The binding site on this bacterial YceI family protein poses a mixed chemical problem. Exposed leucines, some on a helix and some in loops, lie beside charged side chains and open backbone groups, so a binder must cover nonpolar surface without stranding the polar atoms around it. The starting design is a helical minibinder of 65 residues. All structures here, and all judgments of whether a substitution strengthens, weakens or maintains binding, come from computation rather than measurement.

Target sequence: MWQRFELDPGRSEVRVVAQSSLHPIEATAKSVTGSFVATINKNDEVELPRGREAAGSLRIESSEFHSGNPLLDRETRRRLDTRRHPTIEGVLTGATATAGGYLLRGEVTCMGVTREVRGEVRLEARDGTIALHGSHGFDIRDWGIKPPRLLALKVHPDVEVQLQAVAIEVDG

Starting binder sequence: MSEKAFDEFQEILDDFEKNNAEFEDLSLEEQVEKIKKVVREKYPKNPDLSEEDLKQFERFLDQLL

In the starting model, binder F6, F57, F60 and L61 gather around target L71, while binder D7 and Q10 meet target R74. Binder L13, E17, L28, Q31 and L64 engage the target loop spanning L150 to A152. Substitutions always refer to the binder, and each trial is compared with the working design, the best found up to that point.

Trial 1, E17V/L28I/L61Q, ranks far worse. Binder E17 hydrogen-bonds to the backbone of target L151, binder L28 rests against target L151 and A152, and binder L61 covers target L71. The variant cannot be placed reliably on the target. Valine lacks a polar side chain and glutamine is a poor cover for leucine, but the effects cannot be separated.

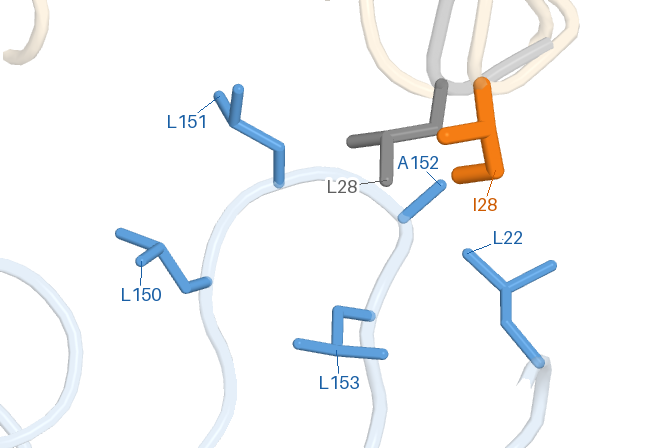
L28I near target L22 and L150 to L153, overlaid on the earlier design's pose, with the old side chain gray, the new one orange and target residues blue. Throughout, dashed lines are the polar contacts of just the one model drawn; the text counts only contacts that most of the models share.

In trial 2, D7E/I35S/L64F is predicted to impair binding severely. Binder D7 forms a salt bridge with target R74, and binder L64 contacts target L150 while its backbone hydrogen-bonds to target H23. Binder I35 has no lasting target contact. No dependable pose emerges, and either altered interface geometry or weaker packing within the binder could be responsible.

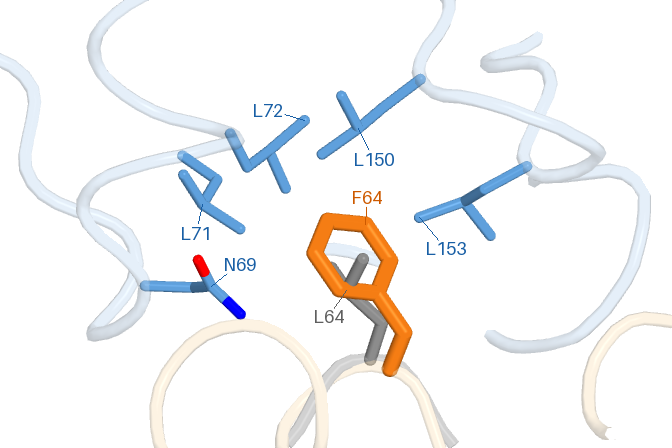
L64F overlaid on the earlier pose, near target N69, L71, L150 and L153.

V32M, in trial 3, is computed to be strongly unfavorable. Binder V32 only grazes target L151, yet the variant has no well-defined binding mode. So small a contact does not explain the result; the longer methionine may crowd neighboring side chains.

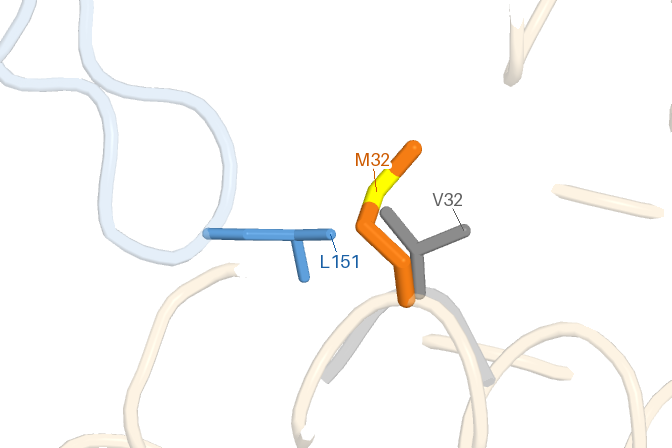
V32M overlaid on the earlier pose, beside target L151.

Trial 4 introduces L49I/Q63G, which ranks better and is carried forward. Binder position 49, in a loop, stays clear of the target. Binder Q63 brushes target G68 and N69, and glycine keeps only the faint N69 contact. Elsewhere, binder L13 reaches target L71 and binder D14 forms a salt bridge with target R78. A small adjustment in fit may underlie the gain, which cannot be assigned to either substitution.

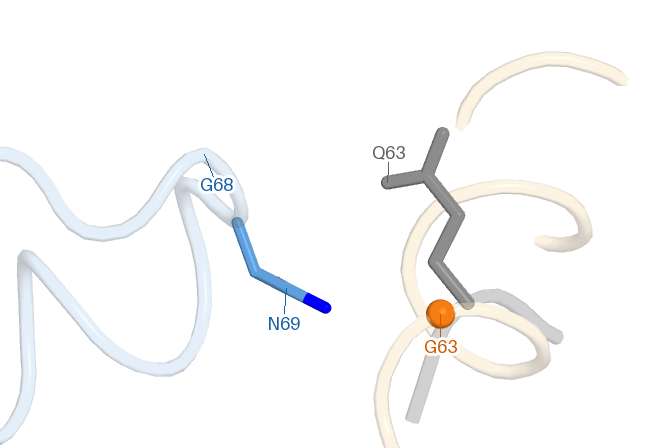
Q63G beside target G68 and N69.

F6E/E17D/L26F, in trial 5, is expected to reduce affinity. Binder F6 lies against target P70, L71 and R74, whereas glutamate offers only a salt bridge to R74. The shorter D17 loses the hydrogen bond to the target L151 backbone, and F26 gives up a marginal contact with target A152. Binder Q10 and F23 pick up target R78 and L151, respectively, while binder L13 leaves target L71. The new contacts apparently do not repay the losses.

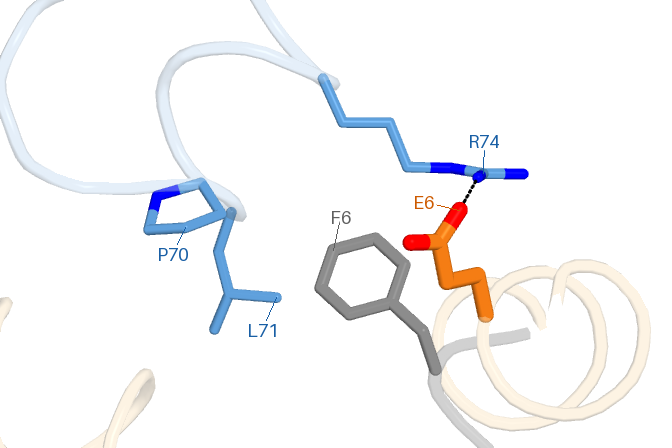
F6E with target P70, L71 and R74.

In trial 6, E17P/L28E is predicted to destabilize the complex greatly. Proline loses the hydrogen bond to target L151 and is liable to distort the binder's first helix. Binder position 28 trades target L151 for L22 while keeping A152, which puts a carboxylate on nonpolar surface. Either change could be costly, even though binder F23 now contacts target L151.

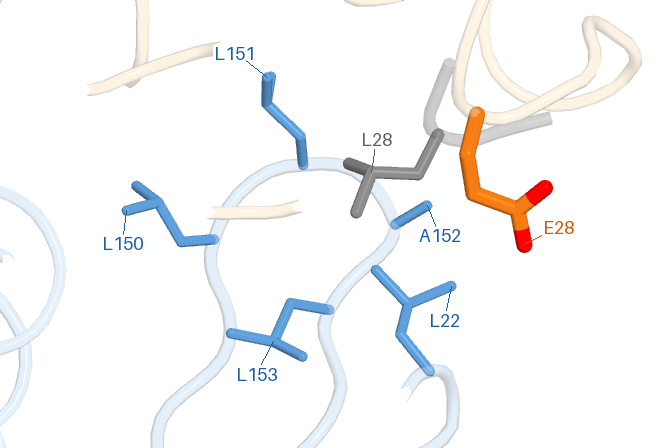
L28E near target L22 and L150 to L153.

Trial 7, Q10W, is expected to enhance affinity and joins the working design. Glutamine rests only on target R74, whereas tryptophan contacts target L71, R74, E75 and L150. Its broad indole ring spans the target's helix and loop, and the added burial probably accounts for the gain. The improvement comes despite loss of the salt bridge between binder D14 and target R78.

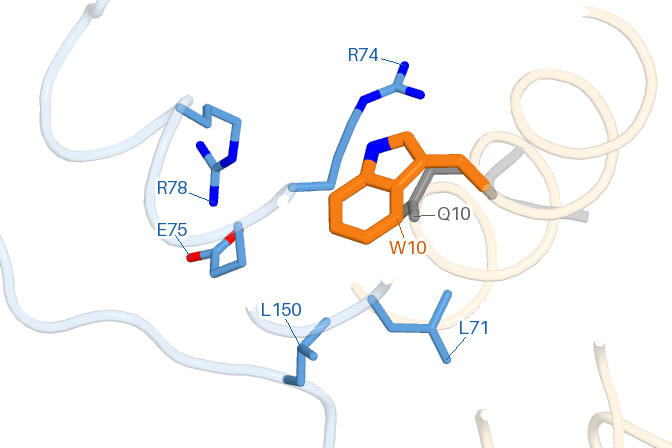
Q10W among target L71, R74, E75, R78 and L150.

L64K, in trial 8, ranks much worse. With leucine, this position covers target L150 and makes a backbone hydrogen bond to target H23; with lysine, no credible pose is found. Since the phenylalanine-containing variant of trial 2 also fared badly, the position may need leucine's shape as well as its nonpolar character.

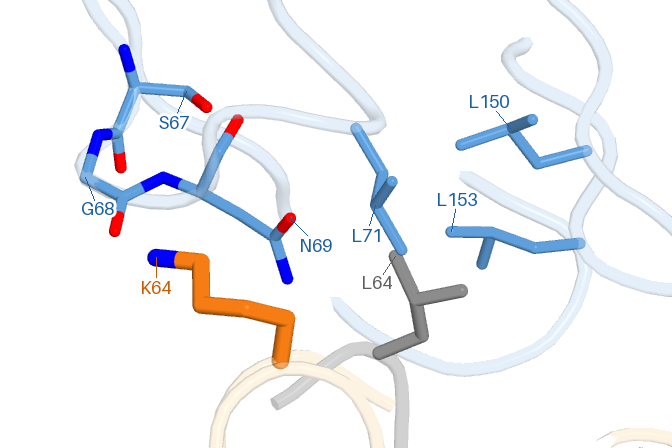
L64K overlaid on the earlier pose, near target N69, L71, L150 and L153.

Trial 9, L28Y, is computed to be unfavorable. Tyrosine retains leucine's contacts with target L151 and A152 and adds L22, while binder L64 gains target N69. These additions do not explain the decline. The rigid ring may simply fit the target loop less well than leucine does.

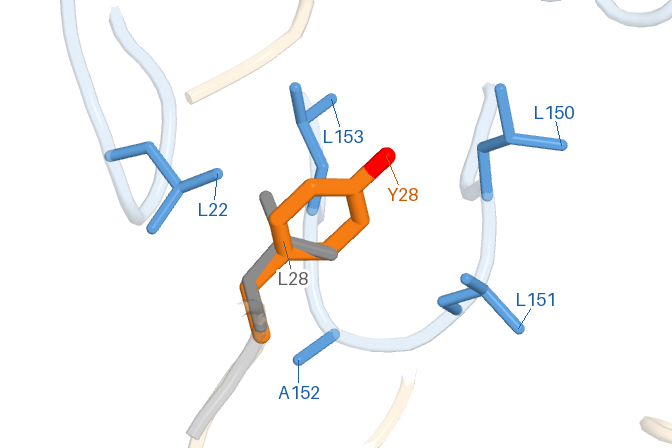
L28Y near target L22 and L150 to L153.

In trial 10, F57E is predicted to impair binding substantially. Binder F57 sits against target L71, and glutamate no longer holds that contact. Binder F9 comes into contact with L71 but evidently does not compensate, suggesting that the phenyl ring at 57 is an important part of the nonpolar enclosure around this leucine.

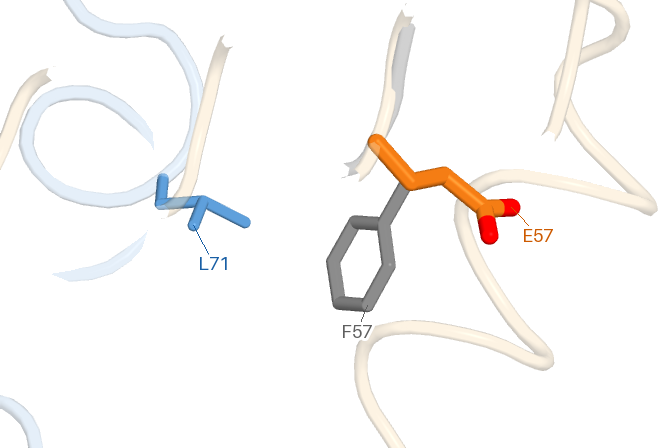
F57E beside target L71.

W10Y/F57Y, in trial 11, ranks worse. Binder Y10 keeps target L71 and R74 and hydrogen-bonds to E75, but lacks tryptophan's reach to L150. Binder Y57 still contacts target L71, now bringing a hydroxyl into nonpolar surroundings. The smaller ring at 10, the added polarity at 57, or both may outweigh the new hydrogen bond.

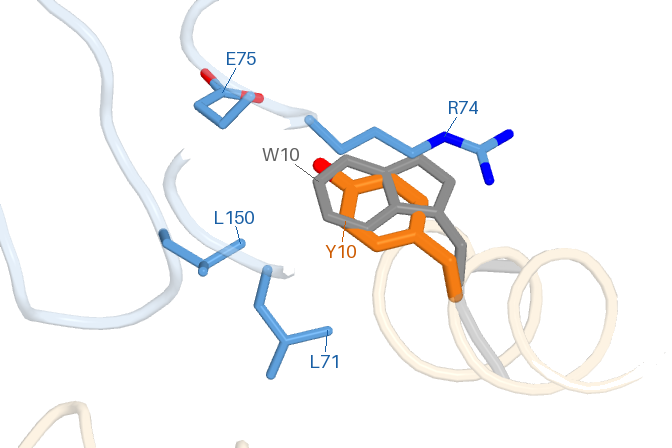
W10Y with target L71, R74, E75 and L150.

Trial 12, E17Q/F23L/F60M, is predicted to stabilize the complex, and all three substitutions are retained. Binder Q17 preserves both the packing against target L151 and the hydrogen bond to its backbone. Binder M60, like phenylalanine, covers target P70 and L71 and bonds through its backbone to N69. Position 23 remains off the interface. The unchanged contacts leave the gain unexplained, although a neutral amide at 17 may be easier to bury beside a leucine.

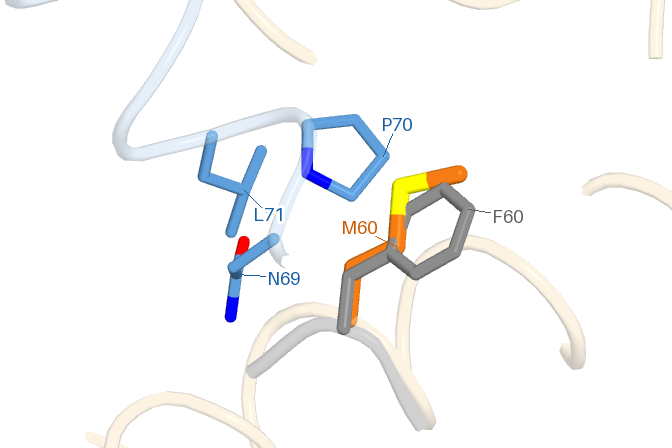
F60M with target N69, P70 and L71.

In trial 13, F57M/M60K is expected to reduce affinity sharply. Methionine at 57 loses target L71, and binder F9 again moves into contact with it. Binder K60 keeps the contacts with target N69, P70 and L71 but brings a charge toward nonpolar surface. The loss at 57 echoes trial 10, though lysine may share responsibility.

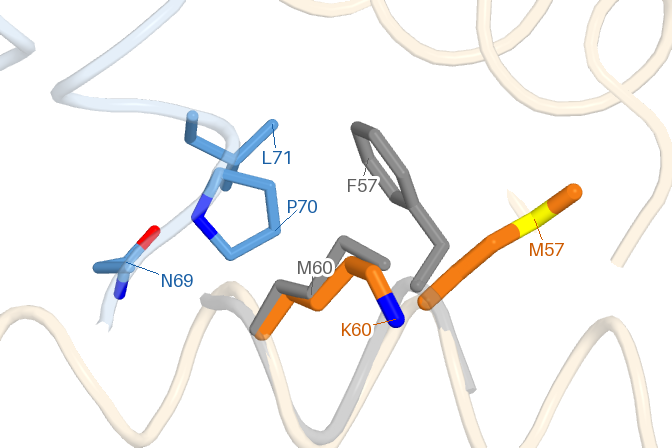
M60K and F57M near target N69, P70 and L71.

M60F/L64N, in trial 14, is computed to be highly unfavorable. The model no longer settles on a pose, so the contacts of binder position 60 with target N69 to L71, and of 64 with target H23 and L150, cannot be assessed. Earlier working designs accommodate F60, making polar N64 the likelier cause, although it is not tested alone.

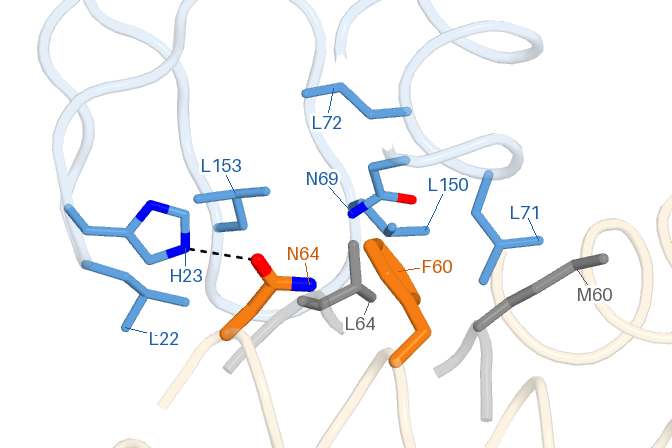
L64N and M60F overlaid on the earlier pose, near target H23, N69, L71 and L150.

Trial 15, Q17L/E24Y/L61W, ranks far worse. Binder L17 still touches target L151 but cannot hydrogen-bond to its backbone through the side chain. Binder Y24 newly reaches L151, and W61 contacts it as well as target L71. Meanwhile binder F6, W10 and L13 lose target P70, E75 and L151, respectively, and binder L64 gains target N69. Added bulk around L151 may displace the binder's first helix.

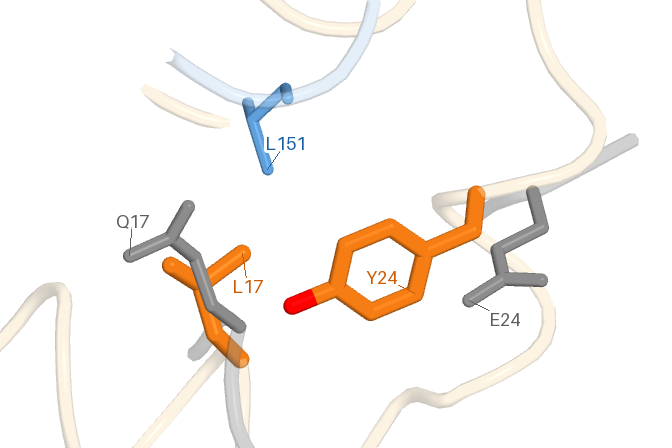
Q17L and E24Y beside target L151, with the old binder overlaid on the new pose.

In trial 16, F6L/F16Y/L61Y is predicted to destabilize the complex markedly. Binder F6 and L61 both contact target L71, with F6 also covering P70 and R74, while binder F16 skims target L151. The variant yields no trustworthy pose. Reshaping two side chains around L71 at once could spoil the fit, but no single cause is established.

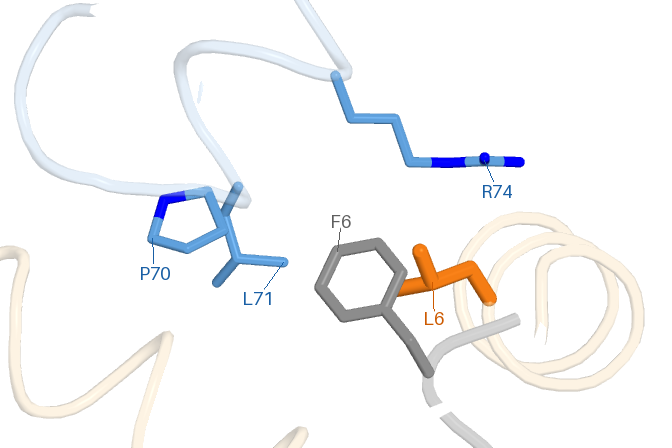
F6L overlaid on the earlier pose, near target P70, L71 and R74.

E11W/Q31I, in trial 17, is predicted to impair binding. Binder position 11 loses a faint contact with target R74. Isoleucine at 31 keeps target L151 but gives up glutamine's packing against A152 and its hydrogen bond to that residue's backbone. This loss is a plausible cause, and a new contact between binder L64 and target N69 does not appear to offset it.

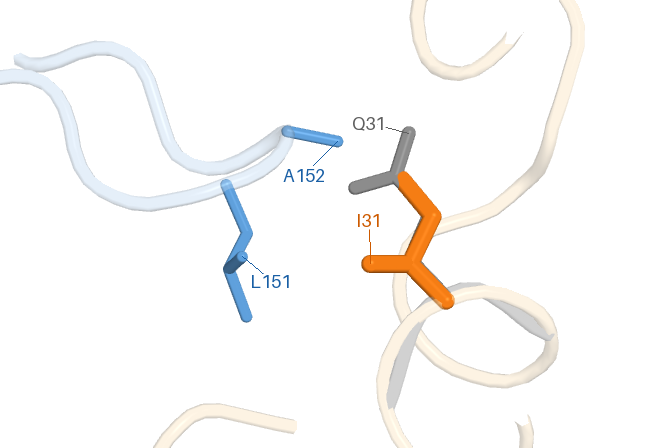
Q31I beside target L151 and A152.

The best design overall is that of trial 12. It carries Q10W/E17Q/F23L/L49I/F60M/Q63G, ranks far better than the starting design and has a confidently predicted interface.

Final binder sequence: MSEKAFDEFWEILDDFQKNNAELEDLSLEEQVEKIKKVVREKYPKNPDISEEDLKQFERMLDGLL

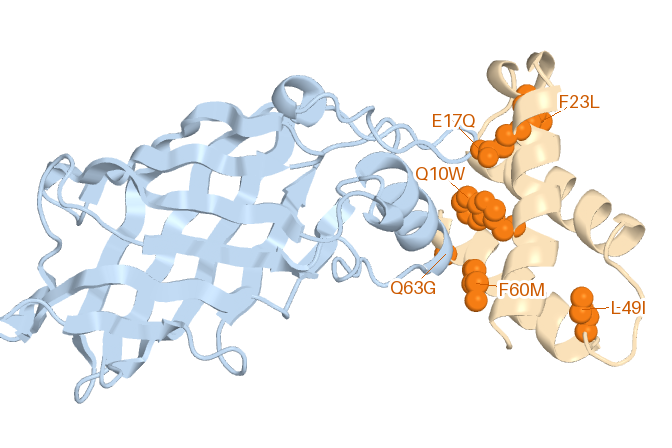
The final complex, with the target pale blue, the binder pale orange and side chains that differ from the start as orange spheres.

The predictions favor a close nonpolar enclosure of target L71, built from binder F6, W10, F57, L61 and methionine or phenylalanine at 60. Tryptophan at 10 has the clearest support, as it links the target helix to L150, and binder D7 supplies an adjacent salt bridge to target R74. Along the target's L150 to A152 loop, the models favor leucines at binder positions 13, 28 and 64, with glutamines at 17 and 31 to hydrogen-bond to the exposed backbone. Binder positions 60 and 64 add backbone hydrogen bonds to target N69 and H23.

Single substitutions argue against charge at binder positions 57 and 64, tyrosine at 28 and methionine at 32. Combined substitutions suggest, less firmly, keeping F6 and L61 and preserving the hydrogen bonds from 17 and 31. Additional contacts alone do not ensure better predicted binding: the models favor side chains that fit the target's leucines while leaving its backbone with polar partners.